The target is a YolD-like protein from Alicyclobacillus: MAKKKQQTAVEDPESRINGLTEAEWHEISVLIGEAIEAETPVRITLKSKLGDKVLEGVPFVKDSRLYLRSEEGSTVQVPLERMAKVEEAVRY

The starting antibody Fv, numbered sequentially along each chain, is: VH: EVQLVQSGAEVKKPGESLKISCKGSGYLFTSYYSGWVRQMPGKGLEWMGDIYPVFGTITYSEKFKVQVTISADKSISTAYLQWSSLKASDTAMYYCARLRPGRGSPGGRYPQYWGQGTLVTVSS VL: DIVMTQTPLSLSVTPGQPASISCRSSQSLVYSNGINGLHWYLQKPGQSPQLLIYKASNRASGVPDRFSGSGSGTDFTLKISRVEAEDVGVYYCSQTLQLPLTFGQGTKVEIK

Predicted structure:
């Protein structure tokens, strides 16, 4: 039973998920949301013990899960718990 | 399609507890603030607080922070608003909303999508 | 707290005529990047609020172009170029510059 805290004038700036701060997660959320709306591709970096993996594609959400659709039409689920970086992808 | 579906209307007596829900679909629930807004009968809109489920960060309006508890269950994409002891003055419509995070600015989040509302009536 | 003051609180408008709603904040709503944390909502009778204008001047998806927002700093205006019957309801401005998030008192728009 946690006491209700004073309205959060100061968030814990050192709290991190996948090495990302709350502010960095906000940036990711905005970028993904914009790409879903615009139907434009993103590049997502996933962390793993075997080294980083990069996925590219147009993002969409189904059943509260994030997916990427490649140019060829294949679809892969993005495991949010491994997500470490999101950037706009260049189209050629 | 983004949807926020709230639990049904409630008729309660003073002193009773209550937990109302807001289920989000069509988006990454954990990546957006889920907020609660009160509208008393015939009155305007009041932000009560919100939760950012990725971090579990809960922010309350000072007016409401000792009166309600905000929470979320990430596994079912659901936010909650809870009273331990209702008062007649809690009679109101309660909306949940998905807030768009503001890029690069503290406090820049704003309601973008709204639930249908939950009418709570508290009377003797 | 940032106080949001709307004028008028009530409008009665002949269909097809323009309407204008003013929103004034007790302090500047400009972020460091020049963007205004000011938004407009419409609550139609019996419905939840819906976003009309975000960041002072951007129409939300599906909002007709007869709605426009303008202003910066402390003074903002929502304009409806030609009011239609479906535009009736209560209009709210809202600031998101700082917590707590606050709303104006609302402006009720109705058809004569």
């Amino acid at each position: 039973m946690a006491k209700k805290k004073q309205q959060t004038a100061v968030e814990d700036p050192e709290s991190r998920i996948n090495g990302l701060t709350e502010a960095e997660w906000h940036e990711i959320s905005v970028l993904i949301g914009e790409a879903i709306e615009a139907e434009t591709p993103v590049r997502i970096t996933l962390k793993s013990k075997l080294g980083d993996k990069v996925l590219e594609g147009v993002p969409f959400v189904k059943d509260s899960r994030l997916y990427l659709r490649s140019e060829e039409g294949s679809t892969v689920q993005v495991p949010l718990e491994r997500m470490a970086k999101v950037e706009e992808a260049v189209r050629y | 399609e983004v949807q926020l579906v709230q639990s049904g209307a409630e008729v309660k007596k003073p002193g009773e507890s209550l937990k109302i829900s807001c289920k989000g679909s069509g988006y990454l629930f954990t990546s957006y603030y889920s907020g609660w807004v009160r509208q008393m009968p015939g009155k305007g809109l009041e932000w009560m607080g919100d939760i950012y489920p990725v971090f579990g960060t809960i922010t309350y309006s000072e007016k409401f922070k000792v009166q309600v508890t905000i929470s979320a269950d990430k596994s079912i994409s659901t936010a909650y608003l809870q009273w331990s002891s209702l008062k007649a003055s809690d009679t109101a419509m309660y909306y949940c909303a998905r807030l768009r995070p503001g890029r690069g600015s503290p406090g820049g989040r704003y309601p973008q999508y709204w639930g249908q509302g939950t009418l709570v009536t508290v009377s003797s | 707290d940032i106080v949001m003051t709307q004028t008028p609180l009530s409008l009665s408008v002949t269909p097809g005529q323009p309407a204008s709603i003013s929103c004034r904040s007790s302090q500047s709503l400009v972020y460091s990047n020049g963007i205004n944390g000011l938004h407009w909502y419409l609550q139609k009778p019996g419905q939840s609020p819906q976003l009309l204008i975000y960041k002072a001047s951007n129409r939300a998806s599906g909002v007709p172009d007869r709605f426009s927002g303008s202003g910066s700093g402390t003074d903002f205006t929502l304009k409806i170029s030609r009011v239609e019957a479906e535009d009736v309801g209560v209009y709210y401005c809202s600031q998101t510059l700082q917590l707590p998030l606050t709303f104006g008192q609302g402006t009720k728009v109705e058809i004569k």

All structures and binding outcomes here are computed predictions, with no affinity measurements behind them.

Our first mutant carries heavy G102I, in CDR-H3, and is predicted to stabilize the complex greatly. The glycine has no steady contact with the target, whereas the isoleucine hydrogen-bonds through its backbone to target His26. Since that bond comes from the main chain, the branched side chain may work by restraining a flexible loop. The pose also shifts, and heavy Arg100 trades its salt bridge to target Glu34 for one to Glu37. We keep this swap.

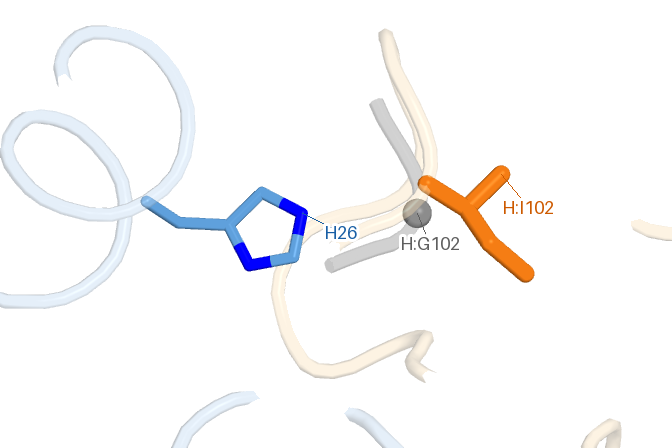
Heavy G102I is shown beside target His26, with the old residue in gray, the new one in orange and the target in blue. Only one of the repeated predictions is pictured each time, with dashes for its possible hydrogen bonds; the description keeps to bonds found in a majority of the models.

Heavy Y33I, in CDR-H1, is expected to hurt badly relative to the best design so far. The tyrosine hydrogen-bonds to target His26, while the shorter, nonpolar isoleucine finds no lasting partner. The antibody shifts, and heavy Tyr52 loses contacts with target Trp25 and Ser29. Reach and a polar tip probably both count here, and the tyrosine stays.

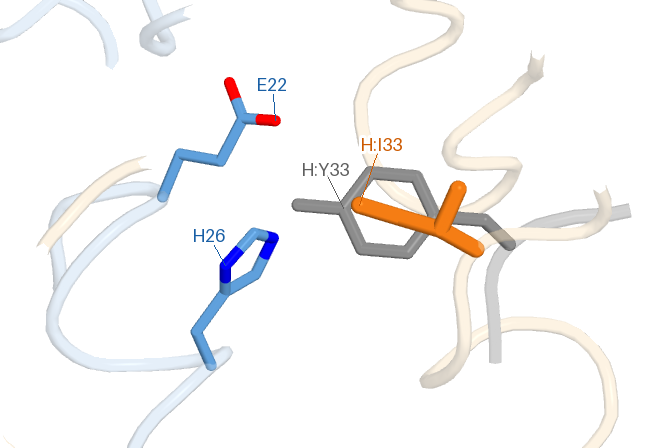
Heavy Y33I appears with target Glu22 and His26.

In the same loop, heavy S31I is predicted to improve binding. Like the serine, the isoleucine rests against target Ser29 and bonds to it through the backbone, but it also reaches target Trp25. Covering that aromatic ring with a hydrophobic side chain plausibly explains the gain, although the pose moves too. This becomes the best design so far.

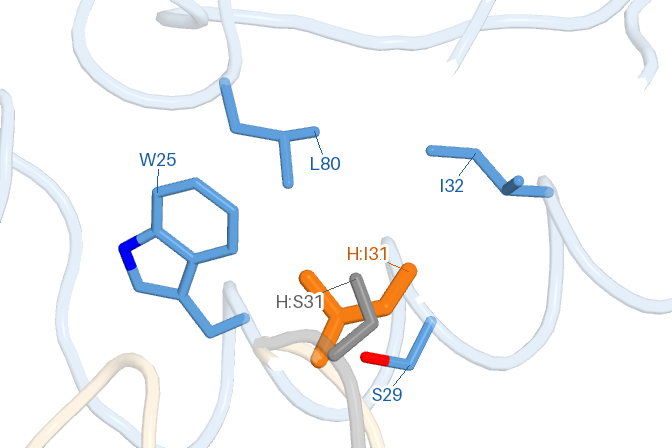
Heavy S31I is drawn with target Trp25, Ser29, Ile32 and Leu80.

The next mutant combines heavy F55L and T59Q in CDR-H2 with heavy S105V in CDR-H3, and is predicted to be beneficial. The phenylalanine spreads across target Ser15, Arg16, Ile17, Thr21, Glu22 and Trp25, whereas the leucine confines itself to Glu22 and Trp25. Heavy position 59 has no steady contact either way, and heavy 105 keeps its backbone bond to target His26. Elsewhere, heavy Tyr33 gains a hydrogen bond to target Glu22 as heavy Thr57 loses its own. These contacts don't readily explain the gain, and no single swap can take the credit. All three go forward.

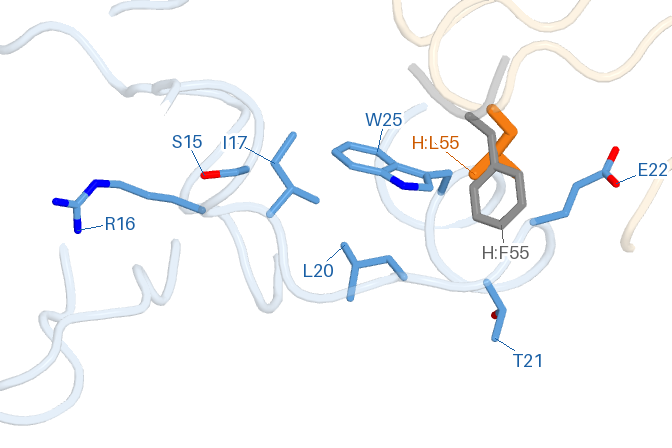
Heavy F55L is shown with target residues including Ser15, Arg16, Ile17, Glu22 and Trp25.

Taken together, heavy L28S, Y33F and P101L are predicted to impair binding. In CDR-H1, heavy Leu28 nestles against target Val61, Arg65 and Leu66, a patch that the small, polar serine only skims. Heavy Phe33 lacks the hydroxyl that bonded to target Glu22. In CDR-H3, heavy Leu101 still meets target His26, Ser29 and Val30, as the proline does, but heavy Tyr32 lets go of target Ser29 and Gly33. Any of these swaps could be responsible, and we keep none.

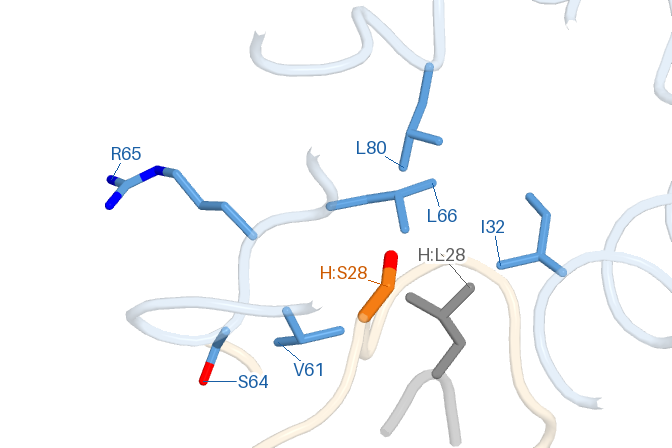
Heavy L28S sits among target residues including Val61, Arg65, Leu66 and Leu80.

With heavy G26A, Y27E and Y52S, the prediction is a strongly destabilized complex. The first two positions, in CDR-H1, only graze the target before and after. Heavy Tyr52 in CDR-H2, however, lies against target Glu22 and Trp25 and hydrogen-bonds to the backbone of Trp25 and His26. Serine does none of this, and the pose shifts. The missing tyrosine is the likeliest cause, though this mutant doesn't isolate it. We set all three aside.

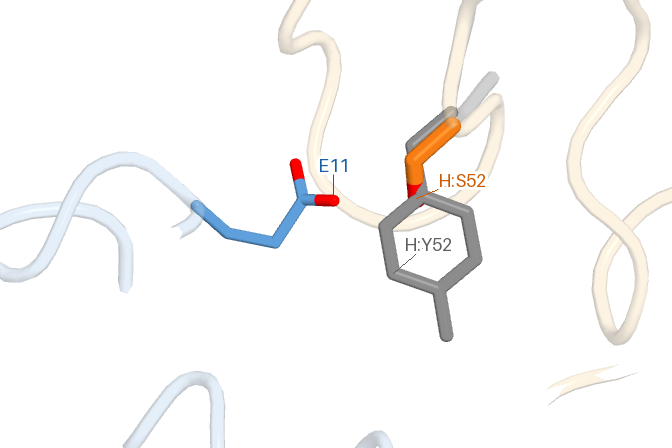
Heavy Y52S is shown with target Glu11, the old binder laid onto the new pose.

Heavy L99Q, in CDR-H3, is predicted to be neutral. Neither residue holds a steady contact with the target, which may be why exchanging a hydrocarbon for an amide matters so little. The leucine stays.

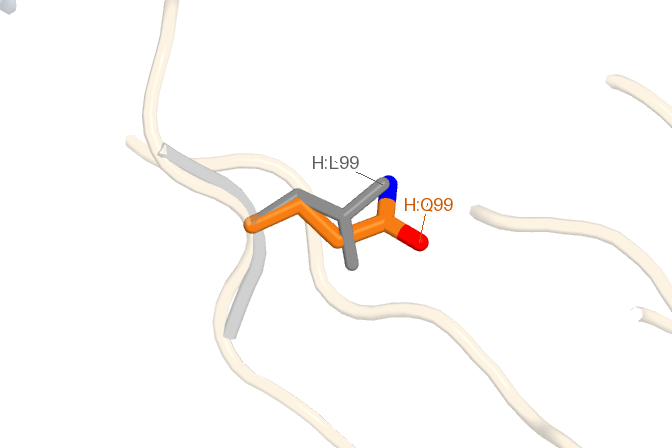
Heavy L99Q has no target residue near enough to draw.

For heavy I102V, we expect essentially no change in binding. Valine preserves the backbone hydrogen bond to target His26. It is also branched close to the main chain, like isoleucine, which fits the idea that this position shapes the loop. We stay with isoleucine.

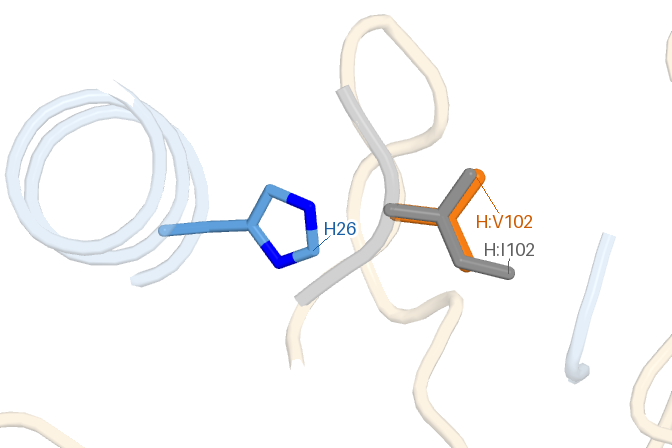
Heavy I102V appears beside target His26, with the old binder overlaid on the new pose.

Back in CDR-H1, heavy Y27V is predicted to be deleterious. The tyrosine brushes target Val61 and Ser64, and the valine brushes only Val61, while other heavy residues actually gain contacts. The interface therefore offers no clear explanation. We retain the tyrosine.

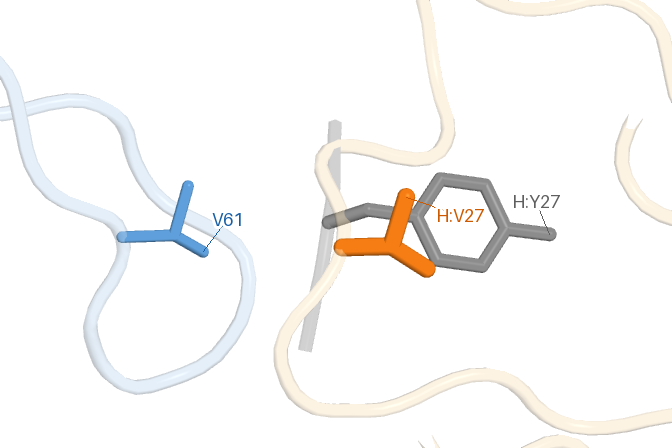
Heavy Y27V is drawn next to target Val61.

At the same position, heavy Y27H is expected neither to help nor to hurt. Histidine keeps the light touch on target Val61 and Ser64. Set beside valine, this suggests that a flat aromatic ring suits the position, perhaps by supporting the loop. The best design so far is unchanged.

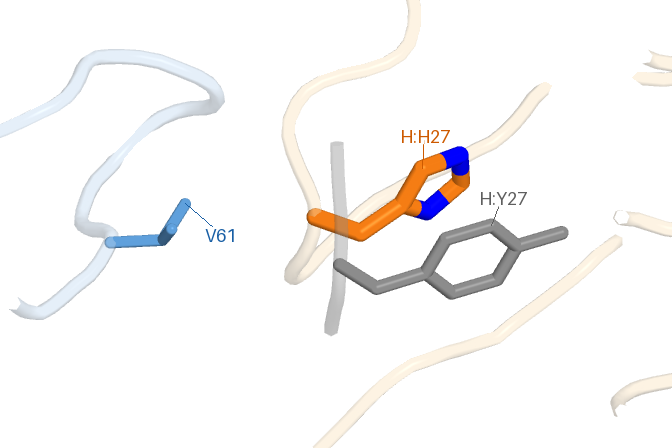
Heavy Y27H is drawn next to target Val61.

On its own, heavy P101L is predicted to destabilize the complex. Proline fits against His26, Ser29 and Val30 on the target helix, but here leucine holds only His26. The pose shifts, and heavy Tyr32 loses its bonds to the backbone of target Ser29 and Gly33, just as in the earlier mutant containing this swap. The compact, rigid proline probably helps seat both loops against the helix, and it stays.

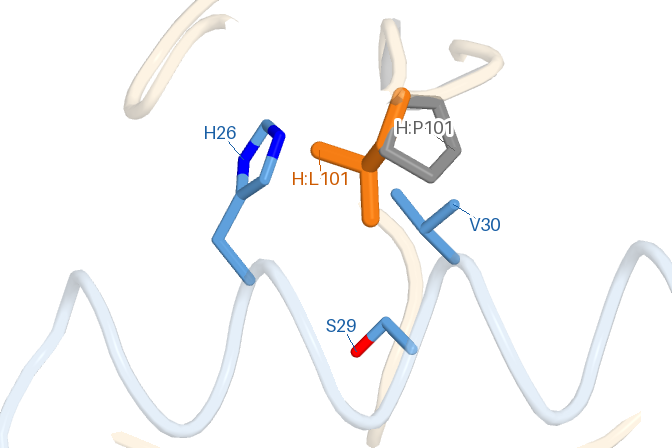
Heavy P101L appears with target His26, Ser29 and Val30, the old binder superimposed on the new pose.

Now take heavy G26Y, Y27H and L28V, which together are predicted to leave binding about the same. The new tyrosine and histidine make only glancing contact with target Val61 and Ser64. The valine gives up leucine's contacts with target Val61 and Arg65, but keeps Leu66 and picks up Leu80. This patch may accept more than one hydrophobic shape, although the swaps could be offsetting each other. None is carried forward.

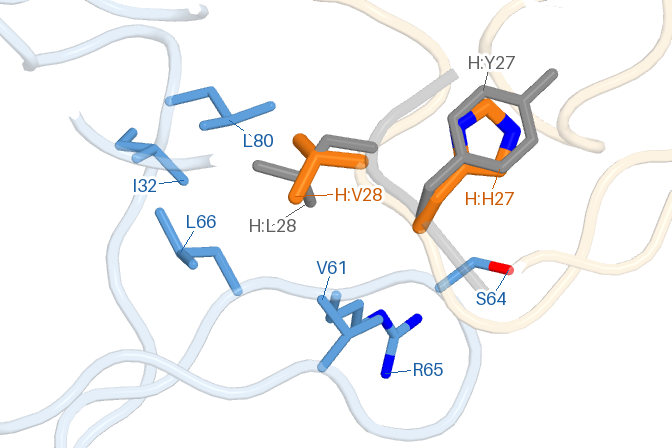
Heavy L28V and Y27H are shown with target residues including Val61, Ser64, Leu66 and Leu80.

In CDR-H2, heavy L55M is predicted to make little difference. Methionine covers target Glu22 and Trp25 as leucine does, and extends to Thr21, while heavy Thr57 regains its hydrogen bond to target Glu22. Either nonpolar side chain seems sufficient, so added contacts need not mean better predicted binding. Leucine remains.

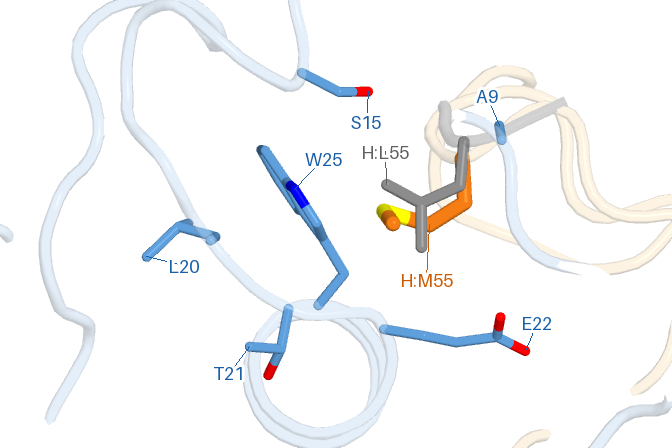
Heavy L55M is shown with target residues including Thr21, Glu22 and Trp25, the old binder laid onto the new pose.

In CDR-H3, the predicted effect of heavy R103K is neutral. Arginine leans on target Val30 and forms salt bridges with Glu34 and Glu88. Lysine, in a shifted pose, keeps Val30 and Glu34 but loses Glu88. A long, positively charged side chain reaching target Glu34 appears to be enough. We keep the arginine.

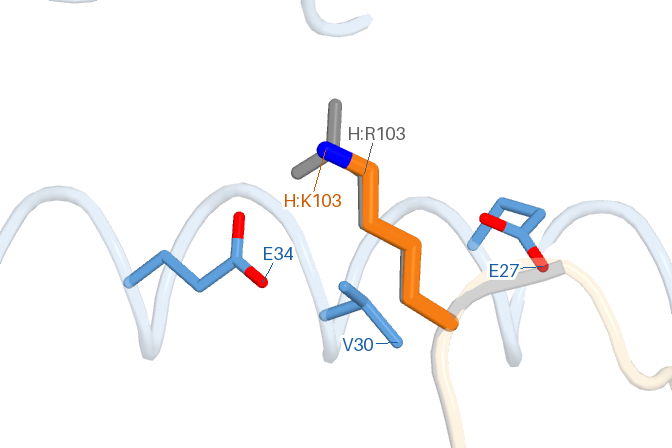
Heavy R103K appears with target Glu27, Val30 and Glu34, the old binder overlaid on the new pose.

Heavy L28G, in CDR-H1, is expected to hurt. Without a side chain, the close fit against target Val61, Arg65 and Leu66 gives way to faint contact with Val61 and Leu80. Lost hydrophobic packing is a reasonable explanation, consistent with the mutants that carry serine or valine here. The leucine stays.

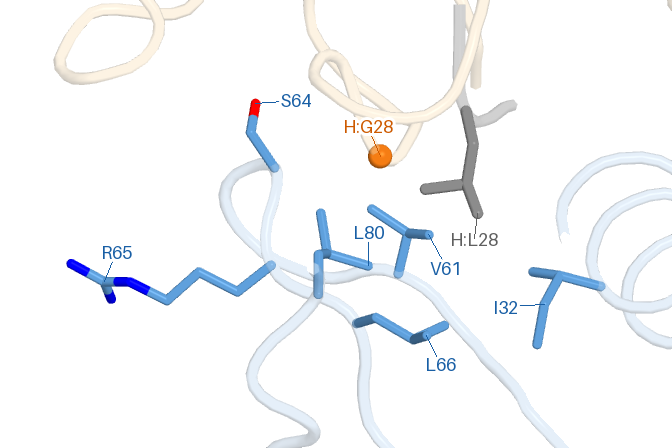
Heavy L28G is drawn among target residues including Val61, Arg65, Leu66 and Leu80.

The best design overall carries heavy S31I, F55L, T59Q, G102I and S105V, with the light chain unchanged. It is predicted to bind far better than the start, and its interface is modelled with confidence.

Its sequence is: VH: EVQLVQSGAEVKKPGESLKISCKGSGYLFTIYYSGWVRQMPGKGLEWMGDIYPVLGTIQYSEKFKVQVTISADKSISTAYLQWSSLKASDTAMYYCARLRPIRGVPGGRYPQYWGQGTLVTVSS VL: DIVMTQTPLSLSVTPGQPASISCRSSQSLVYSNGINGLHWYLQKPGQSPQLLIYKASNRASGVPDRFSGSGSGTDFTLKISRVEAEDVGVYYCSQTLQLPLTFGQGTKVEIK

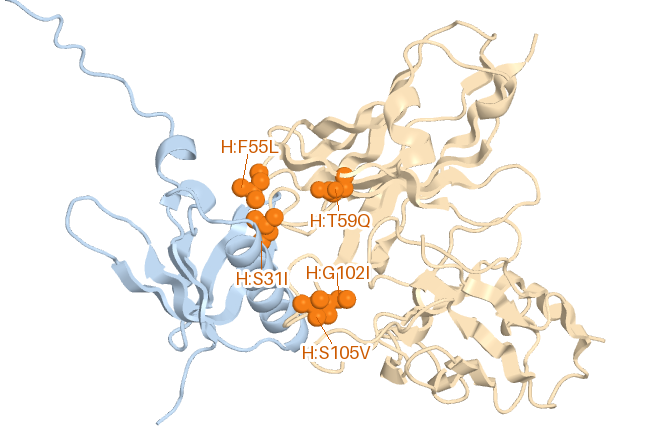
The whole final complex is shown with the target in pale blue, the binder in pale orange and the side chains that differ from the start as orange spheres.

So what does this target want? The predictions favor a heavy chain fitted closely along the target's helical face from Glu22 to Glu37. Around target Trp25, they favor nonpolar side chains, with isoleucine at heavy 31 and leucine or methionine at heavy 55. Tyrosines at heavy 32, 33 and 52 supply hydrogen bonds to the helix, though only Tyr33 is tested alone.

In CDR-H3, they favor proline at heavy 101 and isoleucine or valine at heavy 102, whose backbone meets target His26. Positive charge faces the target's glutamates, with heavy Arg100 at Glu37 and either arginine or lysine at heavy 103 reaching Glu34. Near target Val61 and Leu66, they favor a hydrophobic residue at heavy 28 and an aromatic ring at heavy 27.

They argue against removing the side chain at heavy 28 or 102, and against valine at heavy 27, isoleucine at heavy 33, leucine at heavy 101 and, probably, serine at heavy 52.